Editing an antibody Fv against a bacterial PIN domain protein

The starting design is an antibody Fv that sits against helices, loops and a stretch of strand on a bacterial PIN domain-containing protein. Every structure and every effect on binding described here is computed, not measured.

Target: MKYLLDTHILLRWLNNNKVLPISIIEIIANPNNIIFVSSVNTSEITIKKSLGKLEVPDDLEEAIEANKFQKLPITIEHSTYITNLLSYHRDPFDRLLIAQAIVEKLTLLTLDTQMLKYSTHIEKLNWFFLNLTLFFA

Starting design: VH: QVQLVQSGAEVKKPGSSVKVSCKASGYTFTTYAISWVRQAPGQGLEWMGRILPNFDYTNYAQKFQGRVTITADKSTSTAYMELSSLRSEDTAVYYCARTDGAGGISFYLDYWGQGTTVTVSS VL: QSVLTQPPSASGTPGQRVTISCSGSSSNIGGFYVNWYQQLPGTAPKLLIYDNNKRPRGVPDRFSGSKSGTSASLAISGLQSEDEADYYCAAWDKDLNGAVFGGGIKLTVL

The two are predicted to dock like this:
């Protein structure tokens, strides 16, 4: 199974002493799954770090490599696909991640209830989300 | 340099438990997982399980489920493997080794400890 | 019995090419990358080949790996006396939910 991480999950995975729901840890830790990290994730982290809005690991690229995450670059197709998304979510980074997941046929892994709204409007999107974790986290 | 240093040899009686330590250095301990692999005398390698120290998340080989407990202490960068209800066939060299922190079709052990000999005899 | 099958031994003479085989199934080698470990007598295993055919830093390019279907091979060209060791193939197994190893092959350099 192929998953794309949202930036929040990626940061919780990489940061020391952060907590993730066990069901998300099981997905990411399972060698049967392929875990993608996007240049959208790293762009969001870099921009928000420069604005003082995020706590970031000291060596982000090394941490991504150590975890054997597959690197997913942004393409023109990804960026233009945003025009097909309904306007439920306003964060441009999240909209790019959703677009990438749709175009690349990946399951977006997220705790964000707003991102779940896109799965109900895109019949071919196989969006995996742990609903019980969302409502009680 | 990445280094995994294990505790010394142990002689144990059947029915007892053993706890082997593995102190890591030269890398960020919470970025990687630690696996435990054993090798009986004259035999091959056998994967026992692993821990992701950042989350205290473990998974064990089916053969050892219920007898093995793998733990980690992030403050000392040390992993532990405890094997209970020891039998003579548990006589082996026990290795810790570093593996990736997440899933993927790539699963390999890049740095190994020196090994800890555990002898189970009456 | 090991999950992955290797012949128990192989031999060669200095300067020759030796190929070491490893056979698995769709649940391991068929779906996952193959890794190779070298174990010199009395020492811990050492990663020799990862991800089917990649060499860690410090491993000579005379060691090469390949994978086809559910089988894998380690080739050693320009065989040297220090290559005398046990060699293990390994992969993840999706049905066992764990790493699996070959039984090991003892390489003798004559």
């Amino acid at each position: 199974m192929k998953y794309l991480l949202d930036t929040h999950i990626l940061l919780r995975w990489l940061n020391n002493n952060k907590v993730l729901p066990i069901s998300i840890i099981e997905i990411i830790a399972n060698p049967n799954n392929i875990i993608f990290v996007s240049s959208v994730n790293t762009s969001e982290i870099t921009i928000k770090k420069s604005l003082g809005k995020l706590e970031v690991p000291d060596d982000l690229e090394e941490a991504i490599e150590a975890n054997k995450f597959q690197k997913l670059p942004i393409t023109i197709e990804h960026s233009t696909y945003i025009t097909n998304l309904l306007s439920y979510h306003r964060d441009p980074f999240d909209r790019l991640l959703i677009a990438q997941a749709i175009v690349e046929k990946l399951t977006l892994l997220t705790l964000d209830t707003q991102m779940l709204k896109y799965s109900t409007h895109i019949e071919k999107l196989n969006w995996f989300f742990l609903n019980l974790t969302l409502f009680f986290a | 340099q990445v280094q995994l240093v294990q505790s010394g040899a142990e002689v144990k009686k059947p029915g007892s438990s053993v706890k082997v330590s593995c102190k890591a250095s030269g890398y960020t301990f919470t970025t990687y997982a630690i696996s435990w692999v054993r090798q009986a005398p004259g035999q091959g390698l056998e994967w026992m399980g692993r821990i992701l120290p950042n989350f205290d998340y473990t998974n064990y080989a089916q053969k050892f489920q219920g007898r093995v407990t793998i733990t980690a202490d992030k403050s000392t960068s040390t992993a532990y493997m405890e094997l209970s209800s020891l039998r003579s066939e548990d006589t082996a060299v026990y290795y810790c080794a570093r593996t990736d922190g997440a899933g993927g079709i790539s699963f390999y052990l890049d740095y190994w400890g020196q090994g800890t000999t555990v002898t189970v005899s009456s | 019995q090991s999950v992955l099958t290797q012949p128990p031994s192989a031999s060669g003479t200095p300067g020759q090419r030796v190929t070491i085989s490893c056979s698995g199934s769709s649940s391991n080698i068929g779906g996952f990358y193959v890794n190779w470990y070298q174990q010199l007598p009395g020492t811990a295993p050492k990663l020799l080949i990862y991800d089917n055919n990649k060499r860690p830093r410090g491993v000579p390019d005379r060691f090469s790996g390949s994978k086809s279907g559910t089988s894998a091979s380690l080739a050693i060209s320009g065989l040297q006396s220090e290559d005398e060791a046990d060699y293990y193939c390994a992969a993840w197994d999706k049905d066992l939910n764990g790493a699996v190893f070959g039984g090991g092959i003892k390489l003798t350099v004559l």

Numbering runs sequentially along each chain, not by an antibody scheme. Binder residues are marked VH or VL, and unmarked residues belong to the target.

CDR-H2 lays VH Leu52, VH Phe55 and VH Tyr57 over a largely hydrophobic patch that includes Trp13, Ile22 and Ile25. CDR-H3 makes backbone hydrogen bonds with Ile28 and Asn33 and rests against Lys68, while VL meets the loop at Pro31 and Asn32. Each candidate is one edit to the template, the best design so far.

How does changing VH Arg50 to Gln affect predicted binding? Negligibly, most likely, so the template stays. Arginine hydrogen-bonds to the backbone of Ala29, whereas the shorter glutamine only grazes that residue. The bond appears to contribute little.

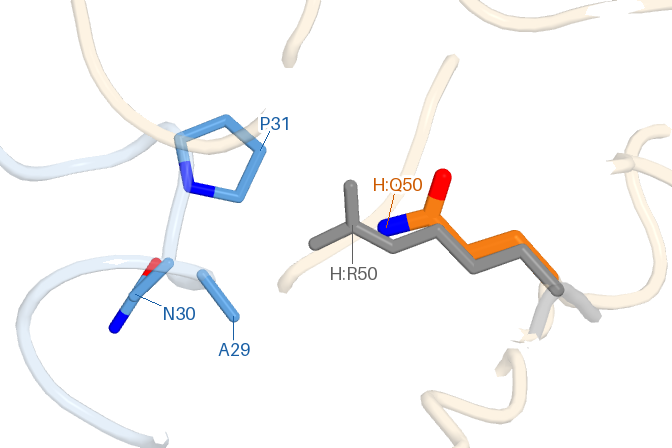
VH Arg50 (gray) to Gln (orange), with target Ala29, Asn30 and Pro31 in blue. These views use one predicted model apiece and draw its polar contacts as dashes; the discussion ignores those that don't recur across predictions.

Does VH Ile105 to Arg enhance predicted affinity? Yes, and this candidate becomes the template. Both side chains lie against Ile34, but the arginine residue adds a backbone-to-backbone hydrogen bond with Pro31. Since that bond uses no side-chain atoms, the benefit may come from how the loop settles.

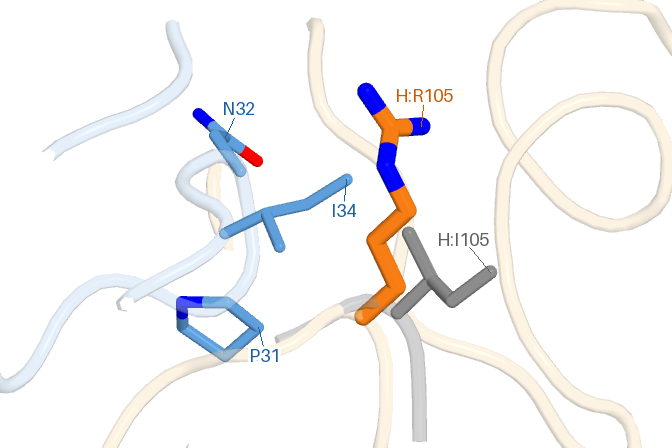
VH Ile105 to Arg, with target Pro31, Asn32 and Ile34.

Does VL Trp92 to Met outperform the template? No, it is predicted to underperform badly and is dropped. Tryptophan rests on Pro31 and hydrogen-bonds to Asn32; with methionine, the complex cannot be modelled reliably. A flat ring suits a proline surface, and methionine has neither the ring nor its hydrogen-bond donor, which may explain the loss.

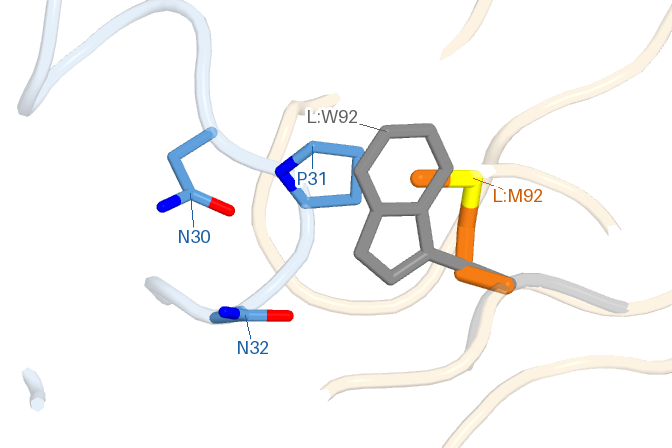
VL Trp92 to Met, laid onto the template's pose, with target Asn30, Pro31 and Asn32.

Should VL Phe32 to Arg bind better or worse than the template? Far worse, by prediction, so phenylalanine stays. Its ring touches Pro31 and Asn32, while the arginine candidate finds no dependable placement. Either the ring matters or a long, charged side chain fits poorly.

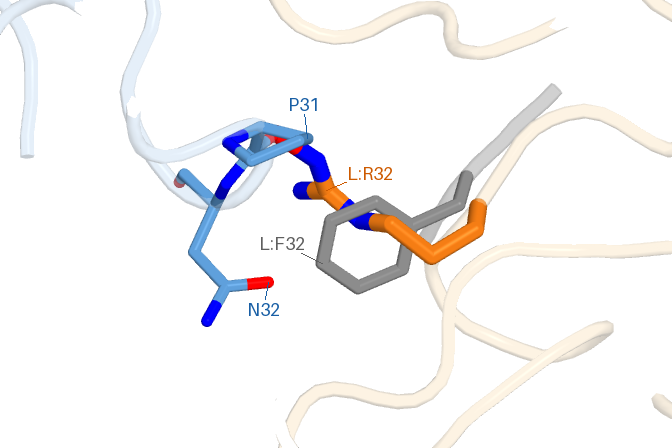
VL Phe32 to Arg, with target Pro31 and Asn32.

What impact does VL Phe32 to Ser have on computed binding? Probably a negligible one, and the template is unchanged. Serine keeps no consistent contact with the target, though VL Lys94 now meets Asn32. The ring thus seems dispensable, suggesting that arginine's trouble lies in its own charge or length.

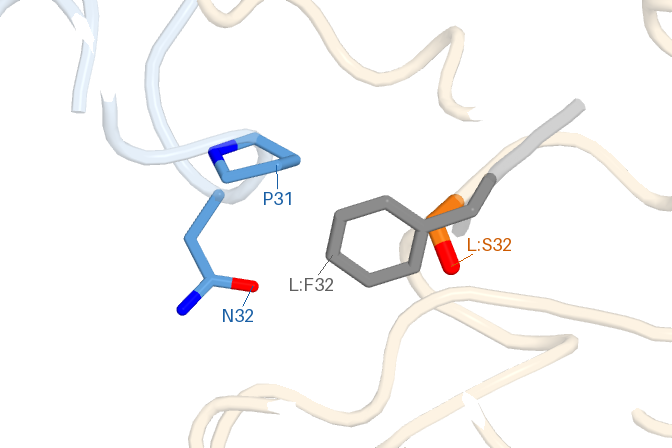
VL Phe32 to Ser, with target Pro31 and Asn32.

Does VH Asn54 to Asp show enhanced affinity? No, predicted affinity is greatly diminished, and the edit is discarded. In this template, asparagine hydrogen-bonds to the backbone of Asn15 and Asn17; aspartate yields no trustworthy complex. The shapes are similar, but aspartate is charged and cannot donate a hydrogen bond, probably a poor match for backbone carbonyls.

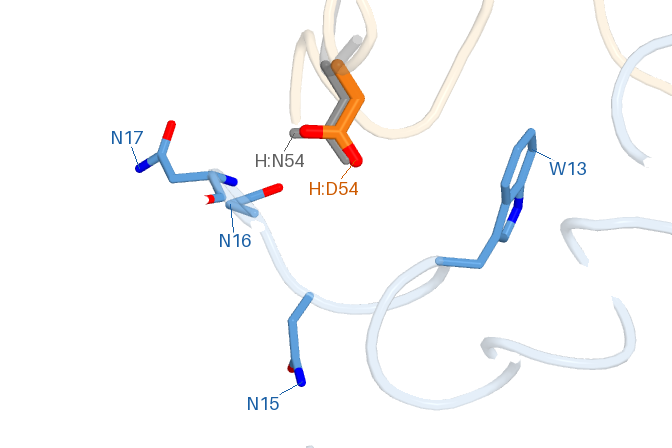
VH Asn54 to Asp, laid onto the template's pose, with target Trp13, Asn15, Asn16 and Asn17.

Does VH Thr30 to Ser outperform the template? No, they are predicted to perform alike, and threonine stays. Both residues carry a hydroxyl, and both hydrogen-bond to Asn16, so the methyl group seems unimportant. CDR-H3 loses contacts with Ile28, Lys68 and Phe69 at no evident cost.

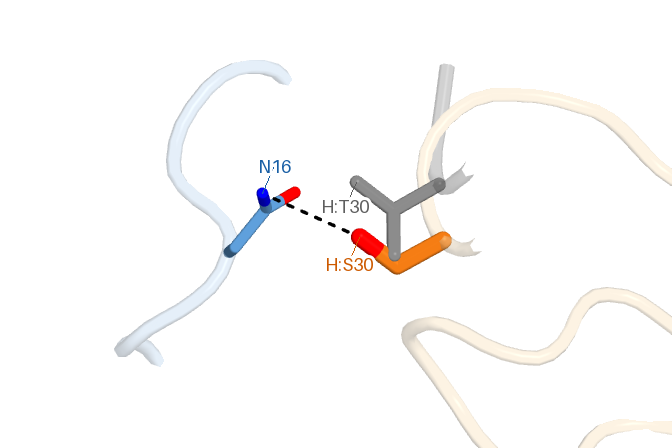
VH Thr30 to Ser, with target Asn16.

Should we expect VH Phe55 to Asp to bind more tightly or more weakly? Much more weakly, the prediction says, so the template stands. Phenylalanine nestles against Trp13, Leu20 and Ile25, and with aspartate no convincing bound arrangement emerges. Burying a carboxylate against these hydrophobic side chains is likely to be costly.

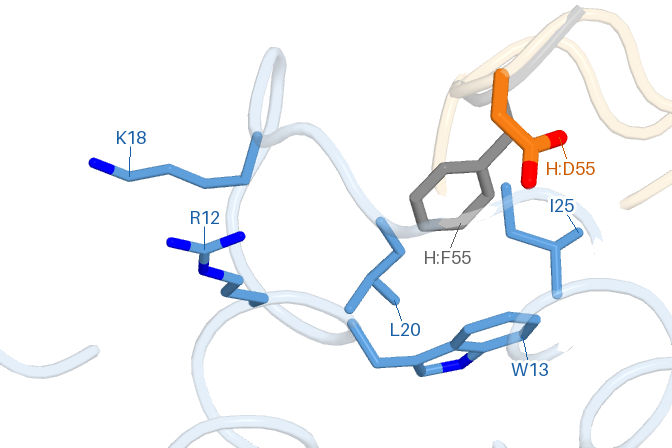
VH Phe55 to Asp, laid onto the template's pose, with target residues including Trp13, Leu20 and Ile25.

How would you describe the impact of VH Phe55 to His on predicted binding? Positive, most likely, and this is the new template. Histidine gives up Leu20 but keeps a ring against Trp13 and Ile25, and adds a hydrogen bond to the Trp13 backbone. Combining packing with polarity plausibly suits this spot.

Shifts elsewhere may also count. The backbones of VH Gly101 and VH Ala102 gain bonds to Ala66 and Asn67, respectively, while bonds from VH Thr30 to Asn16, VH Asn54 to Asn15 and VH Arg105 to Pro31 disappear.

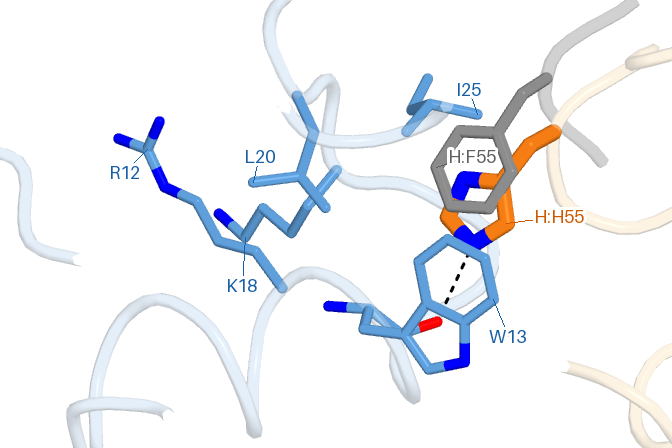
VH Phe55 to His, with target residues including Trp13, Leu20 and Ile25.

Does VH Asn54 to His enhance predicted affinity? No, it diminishes it, so asparagine remains. Asparagine here bonds to the Trp13 backbone and touches Asn16. Histidine bonds to both backbones and presses against Leu14, Asn15 and Asn16. These richer contacts do not explain the decline.

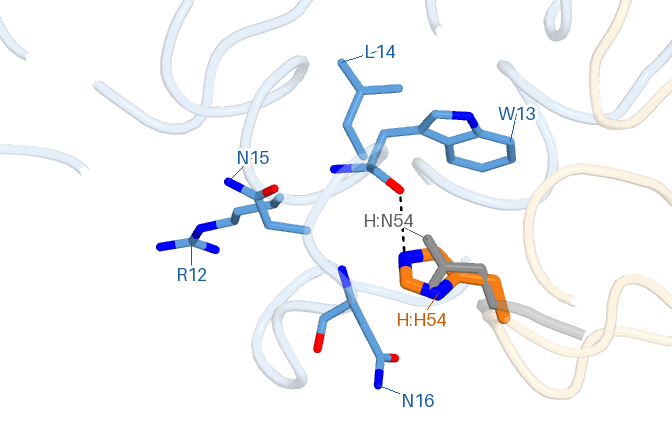
VH Asn54 to His, with target Arg12 through Asn16.

Does VH Tyr32 to Phe outperform the template? No, it underperforms in the prediction and is set aside. Tyrosine sits against Ala66, which phenylalanine only brushes. CDR-H3 loses its bonds to Ala66 and Asn67 and its contact with Trp13, although VH Arg105 and VL Phe32 regain Pro31. The hydroxyl may help seat the ring and the neighboring loop.

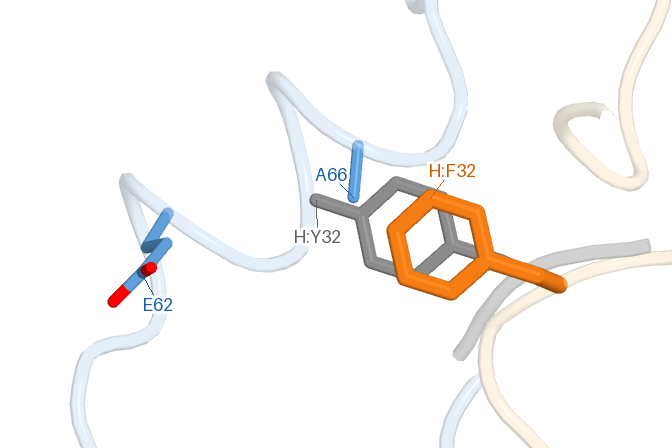
VH Tyr32 to Phe, with target Glu62 and Ala66.

Should VH Arg105 to Asn bind any differently from the template? No, it is expected to bind about the same, and arginine is retained. Both lean on Ile34, though VH Ala102 loses its bond to Asn67. Positive charge therefore seems unnecessary, and the earlier gain over isoleucine may reflect polarity or the removal of a branch beside the backbone.

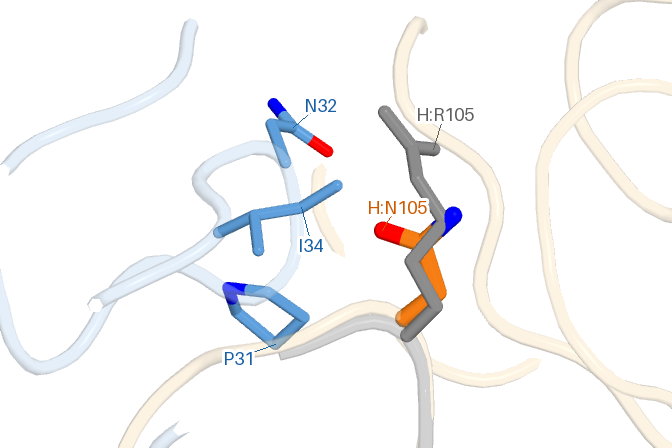
VH Arg105 to Asn, with target Pro31, Asn32 and Ile34.

What is the impact of VH Asp100 to Phe on predicted binding? Strongly positive, most likely, and the candidate becomes the template. Aspartate touches only Lys68, whereas phenylalanine spreads across Glu65, Ala66 and Lys68. Despite its charges, this helix end offers carbon surface that a ring can cover, a plausible source of the gain.

Nearby, VH Tyr32 now touches and hydrogen-bonds to Glu62. VH Ala102 switches its Asn67 bond to that residue's backbone and leaves Trp13 and Phe69.

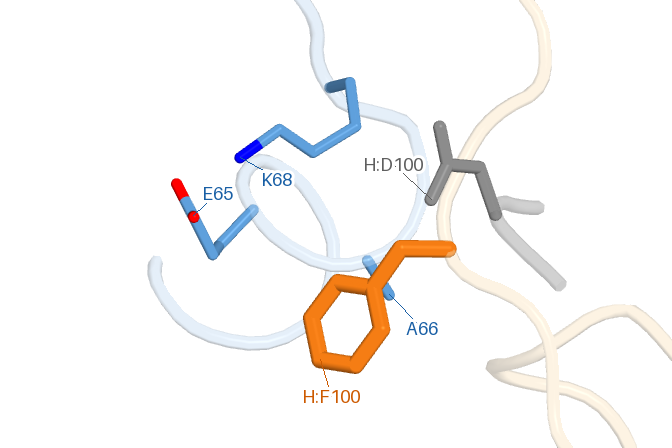
VH Asp100 to Phe, with target Glu65, Ala66 and Lys68.

Does VH Gly103 to Ile show enhanced affinity? No, computed affinity falls sharply, so glycine stays. Its backbone bond with Ile28 gives way to isoleucine's contact with Pro31. VH Tyr32 loses Glu62 and VH Leu52 loses Ala29, even as VH Ala102 recovers its earlier contacts. A branched side chain probably keeps the loop from lying close to the target.

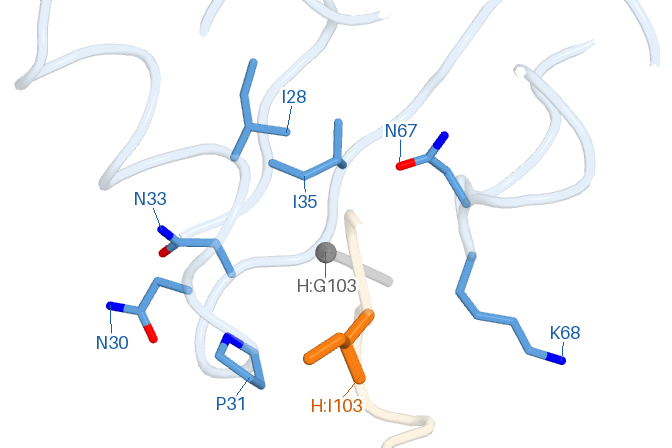
VH Gly103 to Ile, with target residues including Ile28, Pro31 and Asn33.

Does VH His55 to Asn outperform the template? No, their predicted binding is alike, and histidine is kept. Asparagine lacks histidine's bond to Trp13 and only skims Trp13, Asn16 and Ile25, while VH Leu52 loses Ala29. New bonds from VH Asn54 to Leu14 and Asn16 may compensate. A ring thus seems optional, pointing to charge as aspartate's problem here.

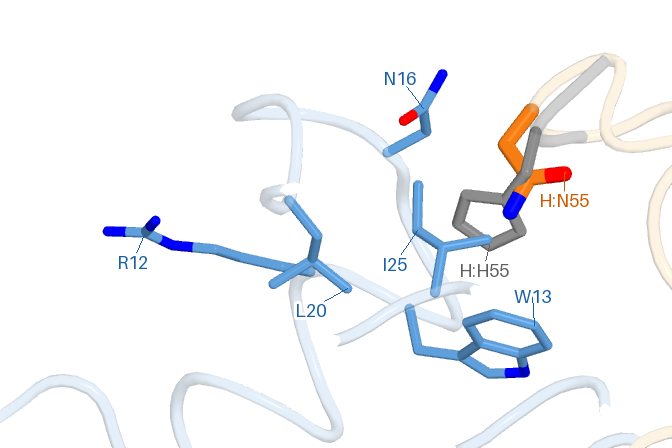
VH His55 to Asn, with target residues including Trp13, Asn16 and Ile25.

The best design overall carries VH Ile105 to Arg, VH Phe55 to His and VH Asp100 to Phe. It is predicted to bind far better than the start, with a confidently modelled interface.

Final design: VH: QVQLVQSGAEVKKPGSSVKVSCKASGYTFTTYAISWVRQAPGQGLEWMGRILPNHDYTNYAQKFQGRVTITADKSTSTAYMELSSLRSEDTAVYYCARTFGAGGRSFYLDYWGQGTTVTVSS VL: QSVLTQPPSASGTPGQRVTISCSGSSSNIGGFYVNWYQQLPGTAPKLLIYDNNKRPRGVPDRFSGSKSGTSASLAISGLQSEDEADYYCAAWDKDLNGAVFGGGIKLTVL

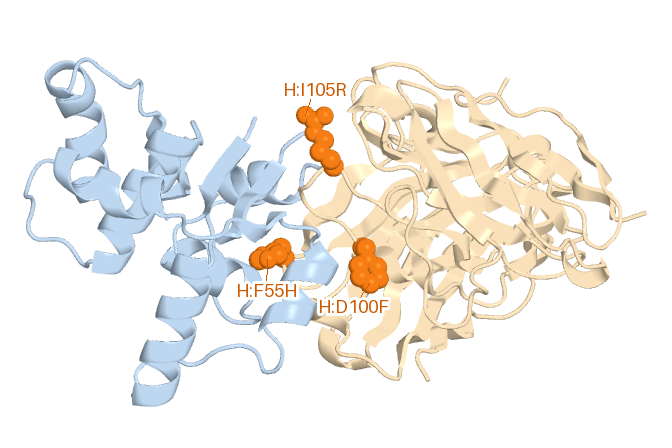
The final complex, with the target pale blue, the binder pale orange and the side chains that differ from the start as orange spheres.

What, then, does this target want from a binder? The predictions favor phenylalanine at VH 100 over the helix end around Ala66, tyrosine beside it at VH 32, and tryptophan at VL 92 against Pro31 and Asn32. They favor glycine at VH 103 for a close backbone approach to Ile28, and neutral hydrogen-bond donors near Trp13: asparagine at VH 54, and histidine or asparagine at VH 55. Arginine and asparagine serve about equally at VH 105, while VH 50 tolerates glutamine, and VH 30 and VL 32 tolerate serine.

The predictions disfavor aspartate at VH 54 or VH 55, histidine at VH 54, arginine at VL 32 and a bulky residue such as isoleucine at VH 103, along with removing the hydroxyl of VH Tyr32 or trading VL Trp92 for methionine.